# A nanobody against a bacterial CaMKII association-domain protein

The target was a protein from the Terrabacteria group annotated as containing a calcium/calmodulin-dependent protein kinase II association domain. The sequence used may represent just one domain.

Target: MEGEAELWNFLERHLRSIYEGDWATYEATTHEELSLYEWFVTPHRLDGLPFHRFMVEKNWATRGRAYRLDLLEKRLQRYGDVAIFSYTLLLTVEEEAGLRHRAVNESRVAVRFPEGWKVVHVHKSPAG

The site combined a loop running from W39 to L46, a helical stretch including F51, F54 and N59, and charged residues that included E95 in a loop and R100 and R102 on a strand. The binder was a nanobody, numbered here sequentially along its chain.

Starting design: EVQLVESGGGLVQAGGSLRLSCVASGITLSDYAHAWYRQPPGNERDWVATIFGDFTMYADSVKGRFTVSRDNAKNTLYLQMNSLEPEDTATYYCWDGRKQIWGQGTLVTVSS

In silico complex, binder last:
Amino acid sequence: MEGEAELWNFLERHLRSIYEGDWATYEATTHEELSLYEWFVTPHRLDGLPFHRFMVEKNWATRGRAYRLDLLEKRLQRYGDVAIFSYTLLLTVEEEAGLRHRAVNESRVAVRFPEGWKVVHVHKSPAG
Amino acid sequence: EVQLVESGGGLVQAGGSLRLSCVASGITLSDYAHAWYRQPPGNERDWVATIFGDFTMYADSVKGRFTVSRDNAKNTLYLQMNSLEPEDTATYYCWDGRKQIWGQGTLVTVSS
């Protein structure tokens, strides 16, 4: 059975795939029926992967720039084959004009499938 | 530097049409998600429409009346607004998904 540290390692791999533009890893760690609330794009729920692929490959990726990802106020709630991750994500990216910081409150729900854990739901909200 | 400049706002009678433009510089529109928002007087900013790749999404209140589109040669985002109603009165903002920045806005006033 995976322990808490292994679940946080799964989440970190999933998150890093976003900022590195690694669609193969993102897709492998995500359920095809993923739902998302991304407040700055639309107040509506986004279902499925087409939006995520576009954003992972184009908008969210750091495109080789140095970056740092920190998870603050982390909480893991596990109920059998369901894991709920809550945290404040702090992204720091080195850009031409200096360091850029973004903070987002996130929750992600993952479920254990025969082929491994997959994220099934993401909710984002402003952190500051 | 990335800049978004909206234009095309103005005074229009109910039932009329307007086309808003958002000219982008320092970024290629087709590579990123972009949106239109509006802020009615005395109210919060509301989402109107989003475009990414070949996909578009609309708020229920504007679906069927508004159309978001892009001209890649001019690096310009458009919002075609038809069948305008007084409730559509707002400052309209273009938003960029890469840098998460706003334009300065263009005022649309719909008279009854």

All structures and binding effects described here were predicted by a model, and none is an experimental finding. Each trial edited the working design, the best binder up to that point, and was compared with it.

## CDR1 and the aromatic patch

With S to K at position 30, in CDR1, the binder was predicted to grip the target less well. Neither version could be placed reliably on the target, so no contact explained the loss. The starting sequence remained the working design.

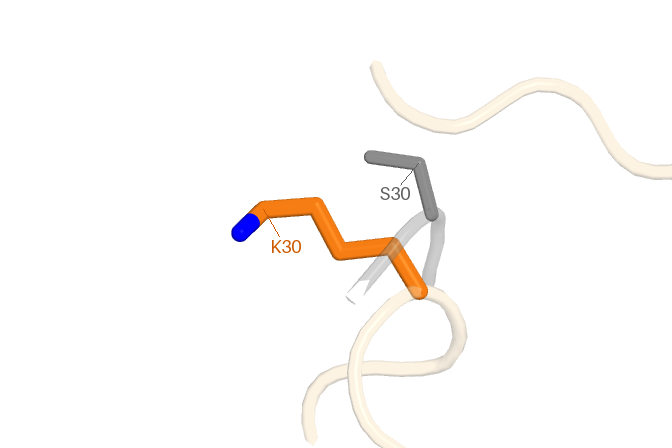
S to K at position 30, with no target residue near enough to draw; close-ups show old side chains in gray, new ones in orange and target residues in blue. Each close-up shows one of several predicted models, with close polar atoms joined by dashes; the text counts only contacts that most of the models share.

Computed for S to A at position 30 together with W to L at position 95: much tighter binding. The binder now had a defined position, with A30 grazing target F54 and L95, in CDR3, resting against target F40. Leucine may have fitted beside that ring where tryptophan was too bulky, although the trial did not separate the edits. Both were carried forward.

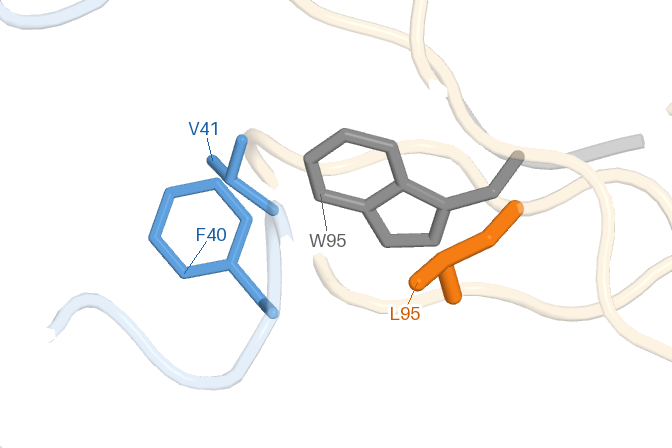
W to L at position 95, with target F40 and V41.

The pairing of M to F at position 57 with L to W at position 95 left the predicted hold far looser. M57, in CDR2, had lain against target T42 and L46, and L95 against target F40, but the variant had no dependable placement. Either larger ring could have crowded the target loop. Neither edit was kept.

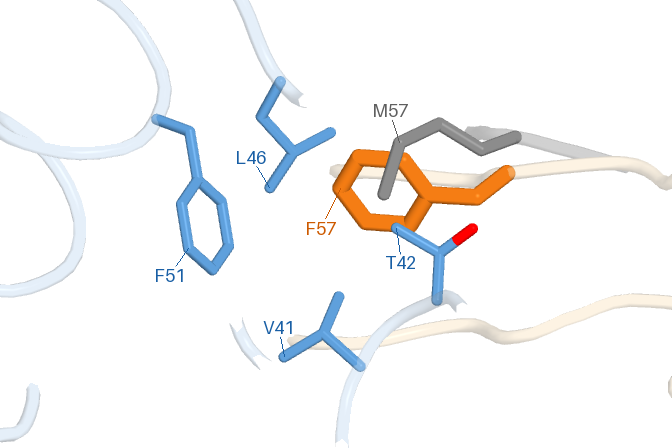
M to F at position 57, with target V41, T42, L46 and F51.

## CDR3 and the charged edge

Consider R to Q at position 98, which made little difference to predicted binding. R98 had formed a salt bridge with target E95 and a backbone hydrogen bond to target R102, but sat near the like charges of target R65 and R100. Q98 only brushed target N59 and R102. Lost attraction and relieved repulsion may have cancelled, and R98 stayed.

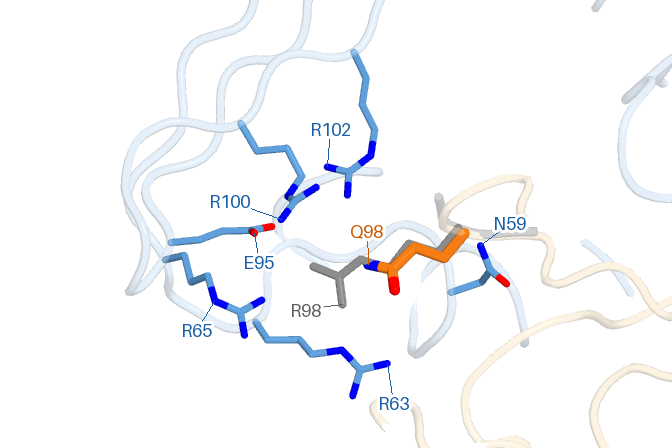
R to Q at position 98, with target N59, R63, R65, E95, R100 and R102.

With A to H at position 30 and G to K at position 97, the modelled grip was far worse. The original small residues had lightly touched target F54 and F40, respectively, and after the edits the binder could not be positioned with confidence. One or both positions perhaps lacked room for a large polar group. Both edits were discarded.

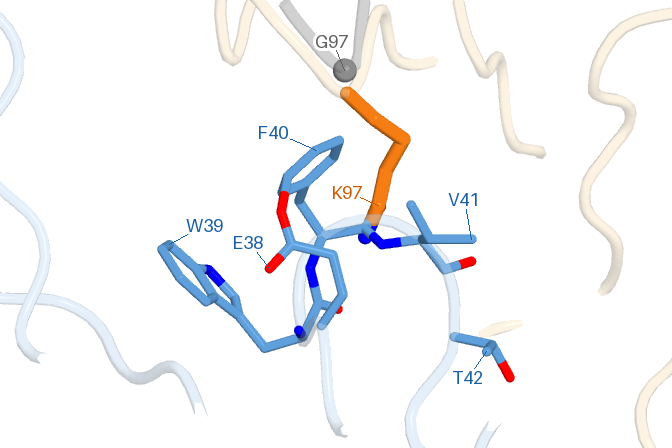
G to K at position 97, overlaid on the earlier design's pose, with target E38, W39, F40, V41 and T42.

For F to Y at position 52 with K to Y at position 99, the computation gave tighter binding. Y52, in CDR2, preserved the contacts with target F51 and F54. K99 had made a salt bridge with target E95 and leaned on target R100; Y99 hydrogen-bonded to the same glutamate and lay against both residues. Binder G97 also gained a backbone hydrogen bond to target N59. Tyrosine plausibly suited this edge by offering a broad face without positive charge, but the credit belonged to the pair, and both entered the working design.

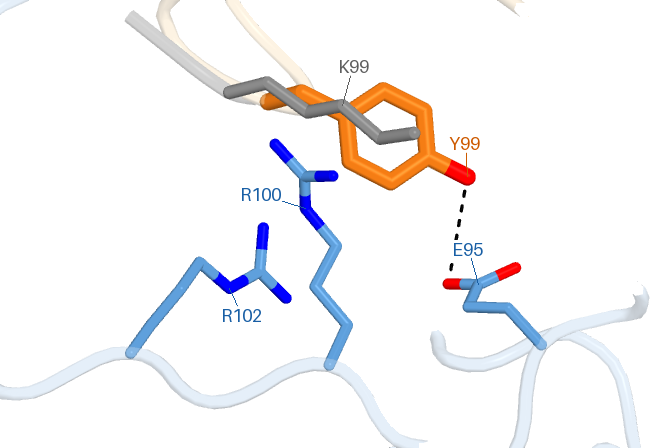
K to Y at position 99, with target E95, R100 and R102.

## The loops facing the helix

Combining Y to T at position 32 with G to K at position 53 left the expected hold much looser. Binder Y32 had rested on target N59, while G53 just reached target F54. No reliable binding position remained, possibly because threonine covered too little surface or lysine needed too much space. The pair was dropped.

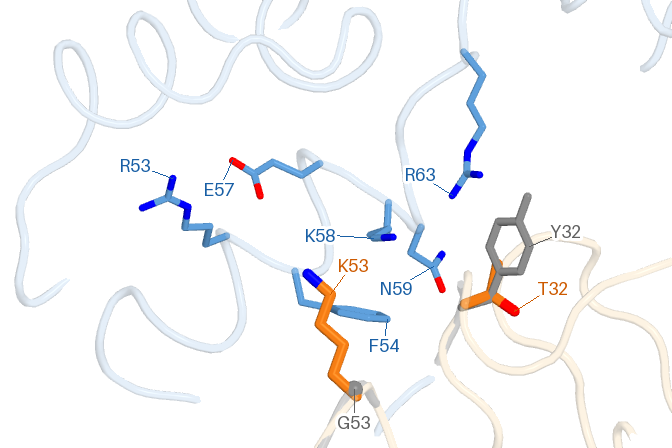
Y to T at position 32 and G to K at position 53, overlaid on the earlier design's pose, with target R53, F54, E57, K58, N59 and R63.

Next came Y to H at position 52 with R to K at position 98, which badly hurt predicted binding. Y52 had lain against target F51 and F54, and R98 had made a backbone hydrogen bond to target R102 while close to target R65. The variant's placement was uncertain. The smaller, more polar histidine may have suited the two phenyl rings poorly, though lysine could also have contributed. Neither was retained.

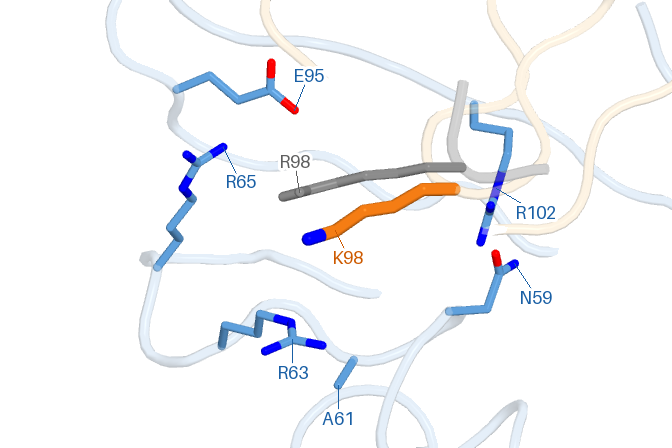
R to K at position 98, with target N59, A61, R63, R65, E95 and R102.

With Y to N at position 99, the binder was predicted to grip about as well as before. The tyrosine's contacts with target E95 and R100 gave way to asparagine contacts with target W39 and F40. This suggested that the position did not require a ring, but Y99 stayed in the working design.

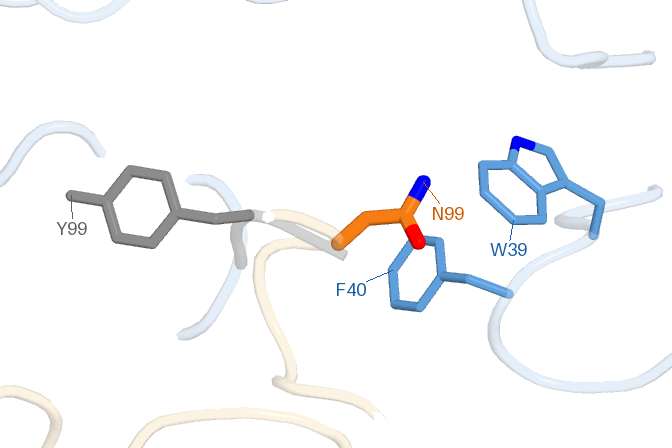
Y to N at position 99, with the old binder overlaid on the new pose and target W39 and F40 drawn.

Computed for Y to W at position 32 and M to W at position 57: much weaker binding. The binder shifted, so that position 32 left target N59 for F40 and W60, and position 57 exchanged target T42 and L46 for V41, L46 and F51. Binder Y52 and F55 picked up contacts on the helix, but binder D31 lost its salt bridges with target K58 and R63. The new packing apparently failed to repay that displacement, and both edits were rejected.

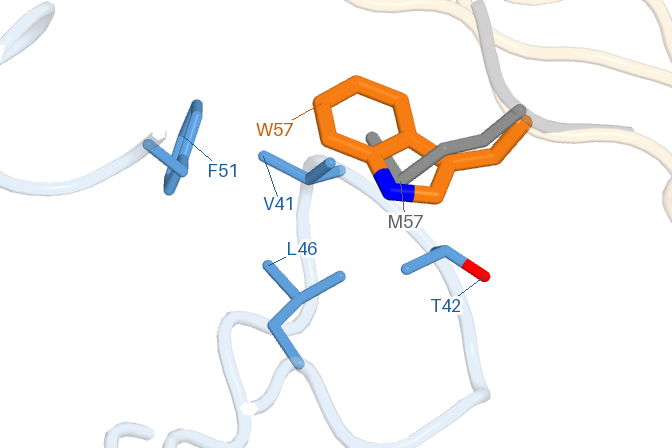
M to W at position 57, with target V41, T42, L46 and F51.

Taken together, Y to W at position 32 and Y to I at position 52 left the modelled hold far looser. The tyrosines had met target N59 and the target's F51 and F54, respectively, and without them the binder had no well-defined position. An oversized ring at 32, a missing ring at 52, or both could have been responsible. The tyrosines stayed.

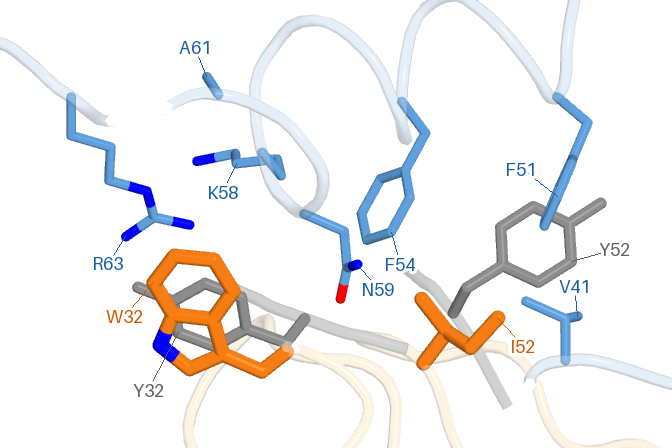
Y to W at position 32 and Y to I at position 52, with target V41, F51, F54, K58, N59, A61 and R63.

## Around the target loop and strand

Now take G to A at position 97, which helped predicted binding. Glycine had made a backbone hydrogen bond to target N59, whereas alanine sat against target F40. Binder R98 gained contact with target N59, while binder T50 lost its packing against target V41 and Y99 its hydrogen bond to target E95. The methyl group probably filled a small space beside the phenyl ring, and A97 was carried forward.

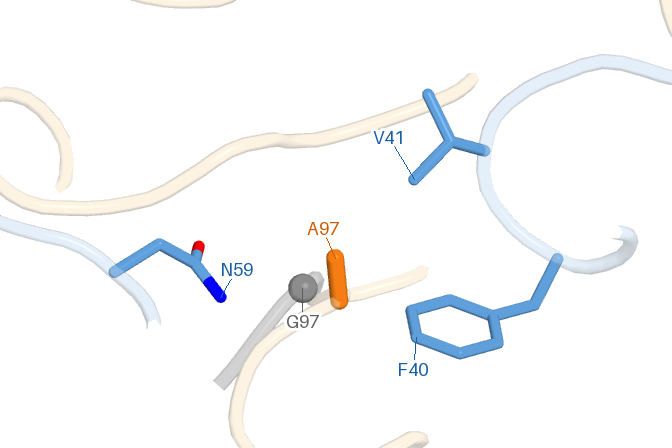
G to A at position 97, with target F40, V41 and N59.

With T to V at position 50, in CDR2, the computed grip was about the same. A hydrogen bond to the backbone of target V41 was replaced by nonpolar contact with that residue. Binder M57 traded target T42 for H44, and binder R98 formed a salt bridge with target E95. These exchanges between similarly shaped side chains seemed to balance, and T50 remained.

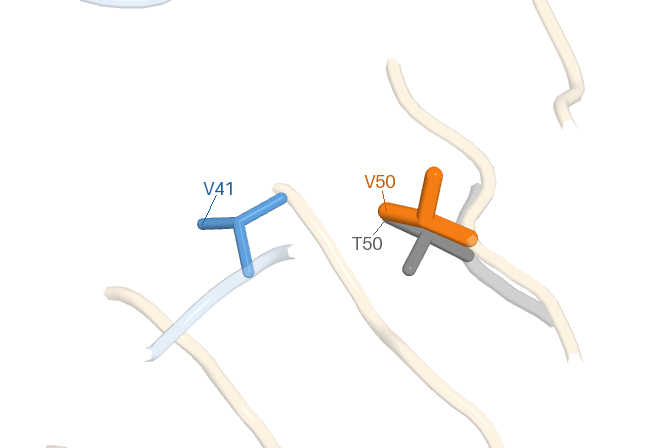
T to V at position 50, with target V41.

The prediction for R to E at position 98 was tighter binding. Arginine had hydrogen-bonded to the backbone of target N59, W60 and A61, but lay close to target R65 and R100. Glutamate formed salt bridges with target R100 and R102 and a hydrogen bond to target N59. Binder D31 gained a backbone hydrogen bond with target N59, and T50 and Y99 recovered the contacts lost when A97 arrived. Since neutral glutamine had changed little in an earlier design, the benefit probably required complementary charge as well as relief from repulsion. E98 joined the working design.

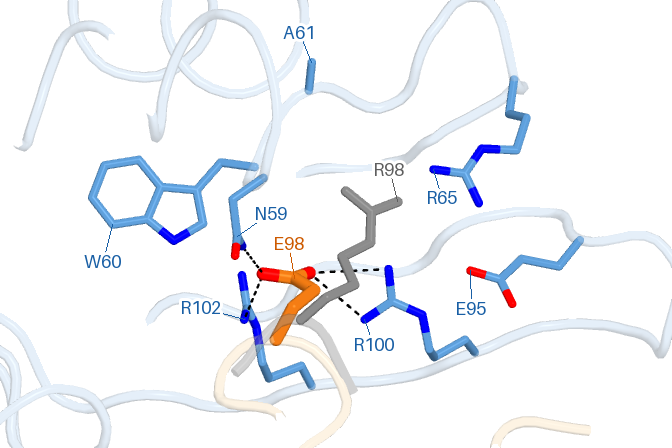
R to E at position 98, with target N59, W60, A61, R65, E95, R100 and R102.

A to G at position 97 with Q to L at position 100 left the predicted hold looser. Leucine added target W39 to glutamine's contact with target F40, but glycine only skimmed target F40, N59 and R102. Binder E98 lost its hydrogen bond to target N59, while binder D31 and Y37 gained hydrogen bonds elsewhere. The result agreed with the earlier advantage of alanine, though leucine's own effect was unresolved. Neither edit was adopted.

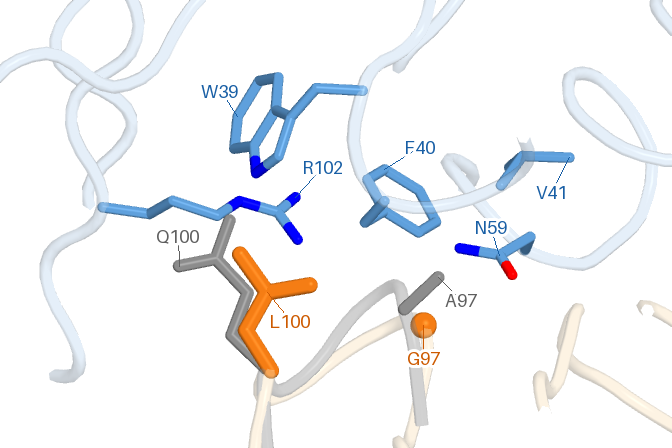
A to G at position 97 and Q to L at position 100, with target W39, F40, V41, N59 and R102.

Consider T to L at position 50 with E to Q at position 98, which hurt predicted binding. L50 touched target V41 and T42 but lacked threonine's hydrogen bond. Q98 kept the bond to target N59, but had backbone hydrogen bonds to target R100 and R102 in place of salt bridges. Binder Y99 also lost contact with target E95. Removing the charge was a plausible cause, although leucine's bulk may have contributed, and both edits were set aside.

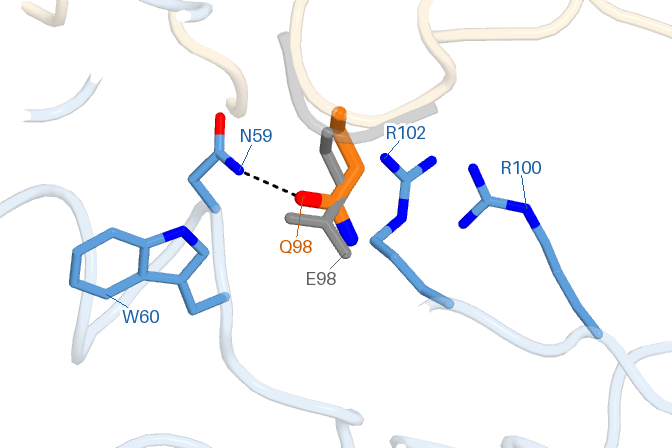
E to Q at position 98, with target N59, W60, R100 and R102.

## The whole interface

The best design overall carried A30, Y52, L95, A97, E98 and Y99. It was predicted to bind far better than the start, with a confidently modelled interface.

Final design: EVQLVESGGGLVQAGGSLRLSCVASGITLADYAHAWYRQPPGNERDWVATIYGDFTMYADSVKGRFTVSRDNAKNTLYLQMNSLEPEDTATYYCLDAEYQIWGQGTLVTVSS

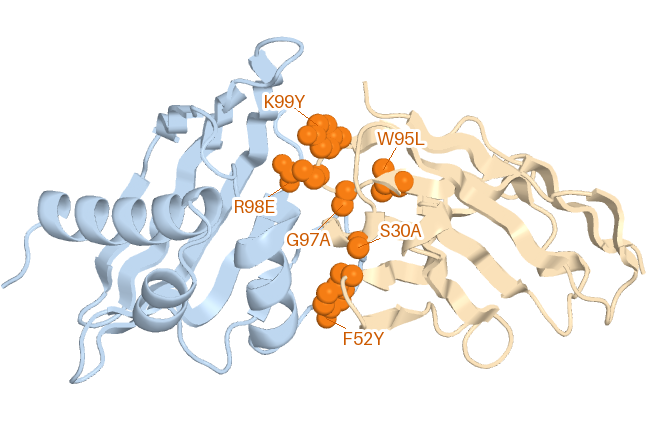
The final complex, with the target in pale blue, the binder in pale orange and side chains that differ from the start as orange spheres.

The predictions favored modest nonpolar side chains against target F40, supplied by binder L95 and A97 with Q100 alongside. They also favored acids facing the target's basic residues: binder E98 against R100 and R102, and binder D31, which was never edited, against K58 and R63. Single edits directly supported A97 and E98.

On the helix, the favored design placed an aromatic ring at binder position 52 against target F51 and F54, Y32 against target N59, and A33 against target M55. Binder W47, T50 and M57 held the target loop from V41 to L46. Position 50 tolerated valine, and position 99 tolerated asparagine.

The predictions argued against a positive charge at binder position 98 and against larger side chains at 30, 32, 53, 57 and 95, or anything as large as lysine at 97. They also disfavored giving up the tyrosines at 32 and 52. Most of these cautions came from paired edits, so they applied more firmly to the combinations than to any one residue.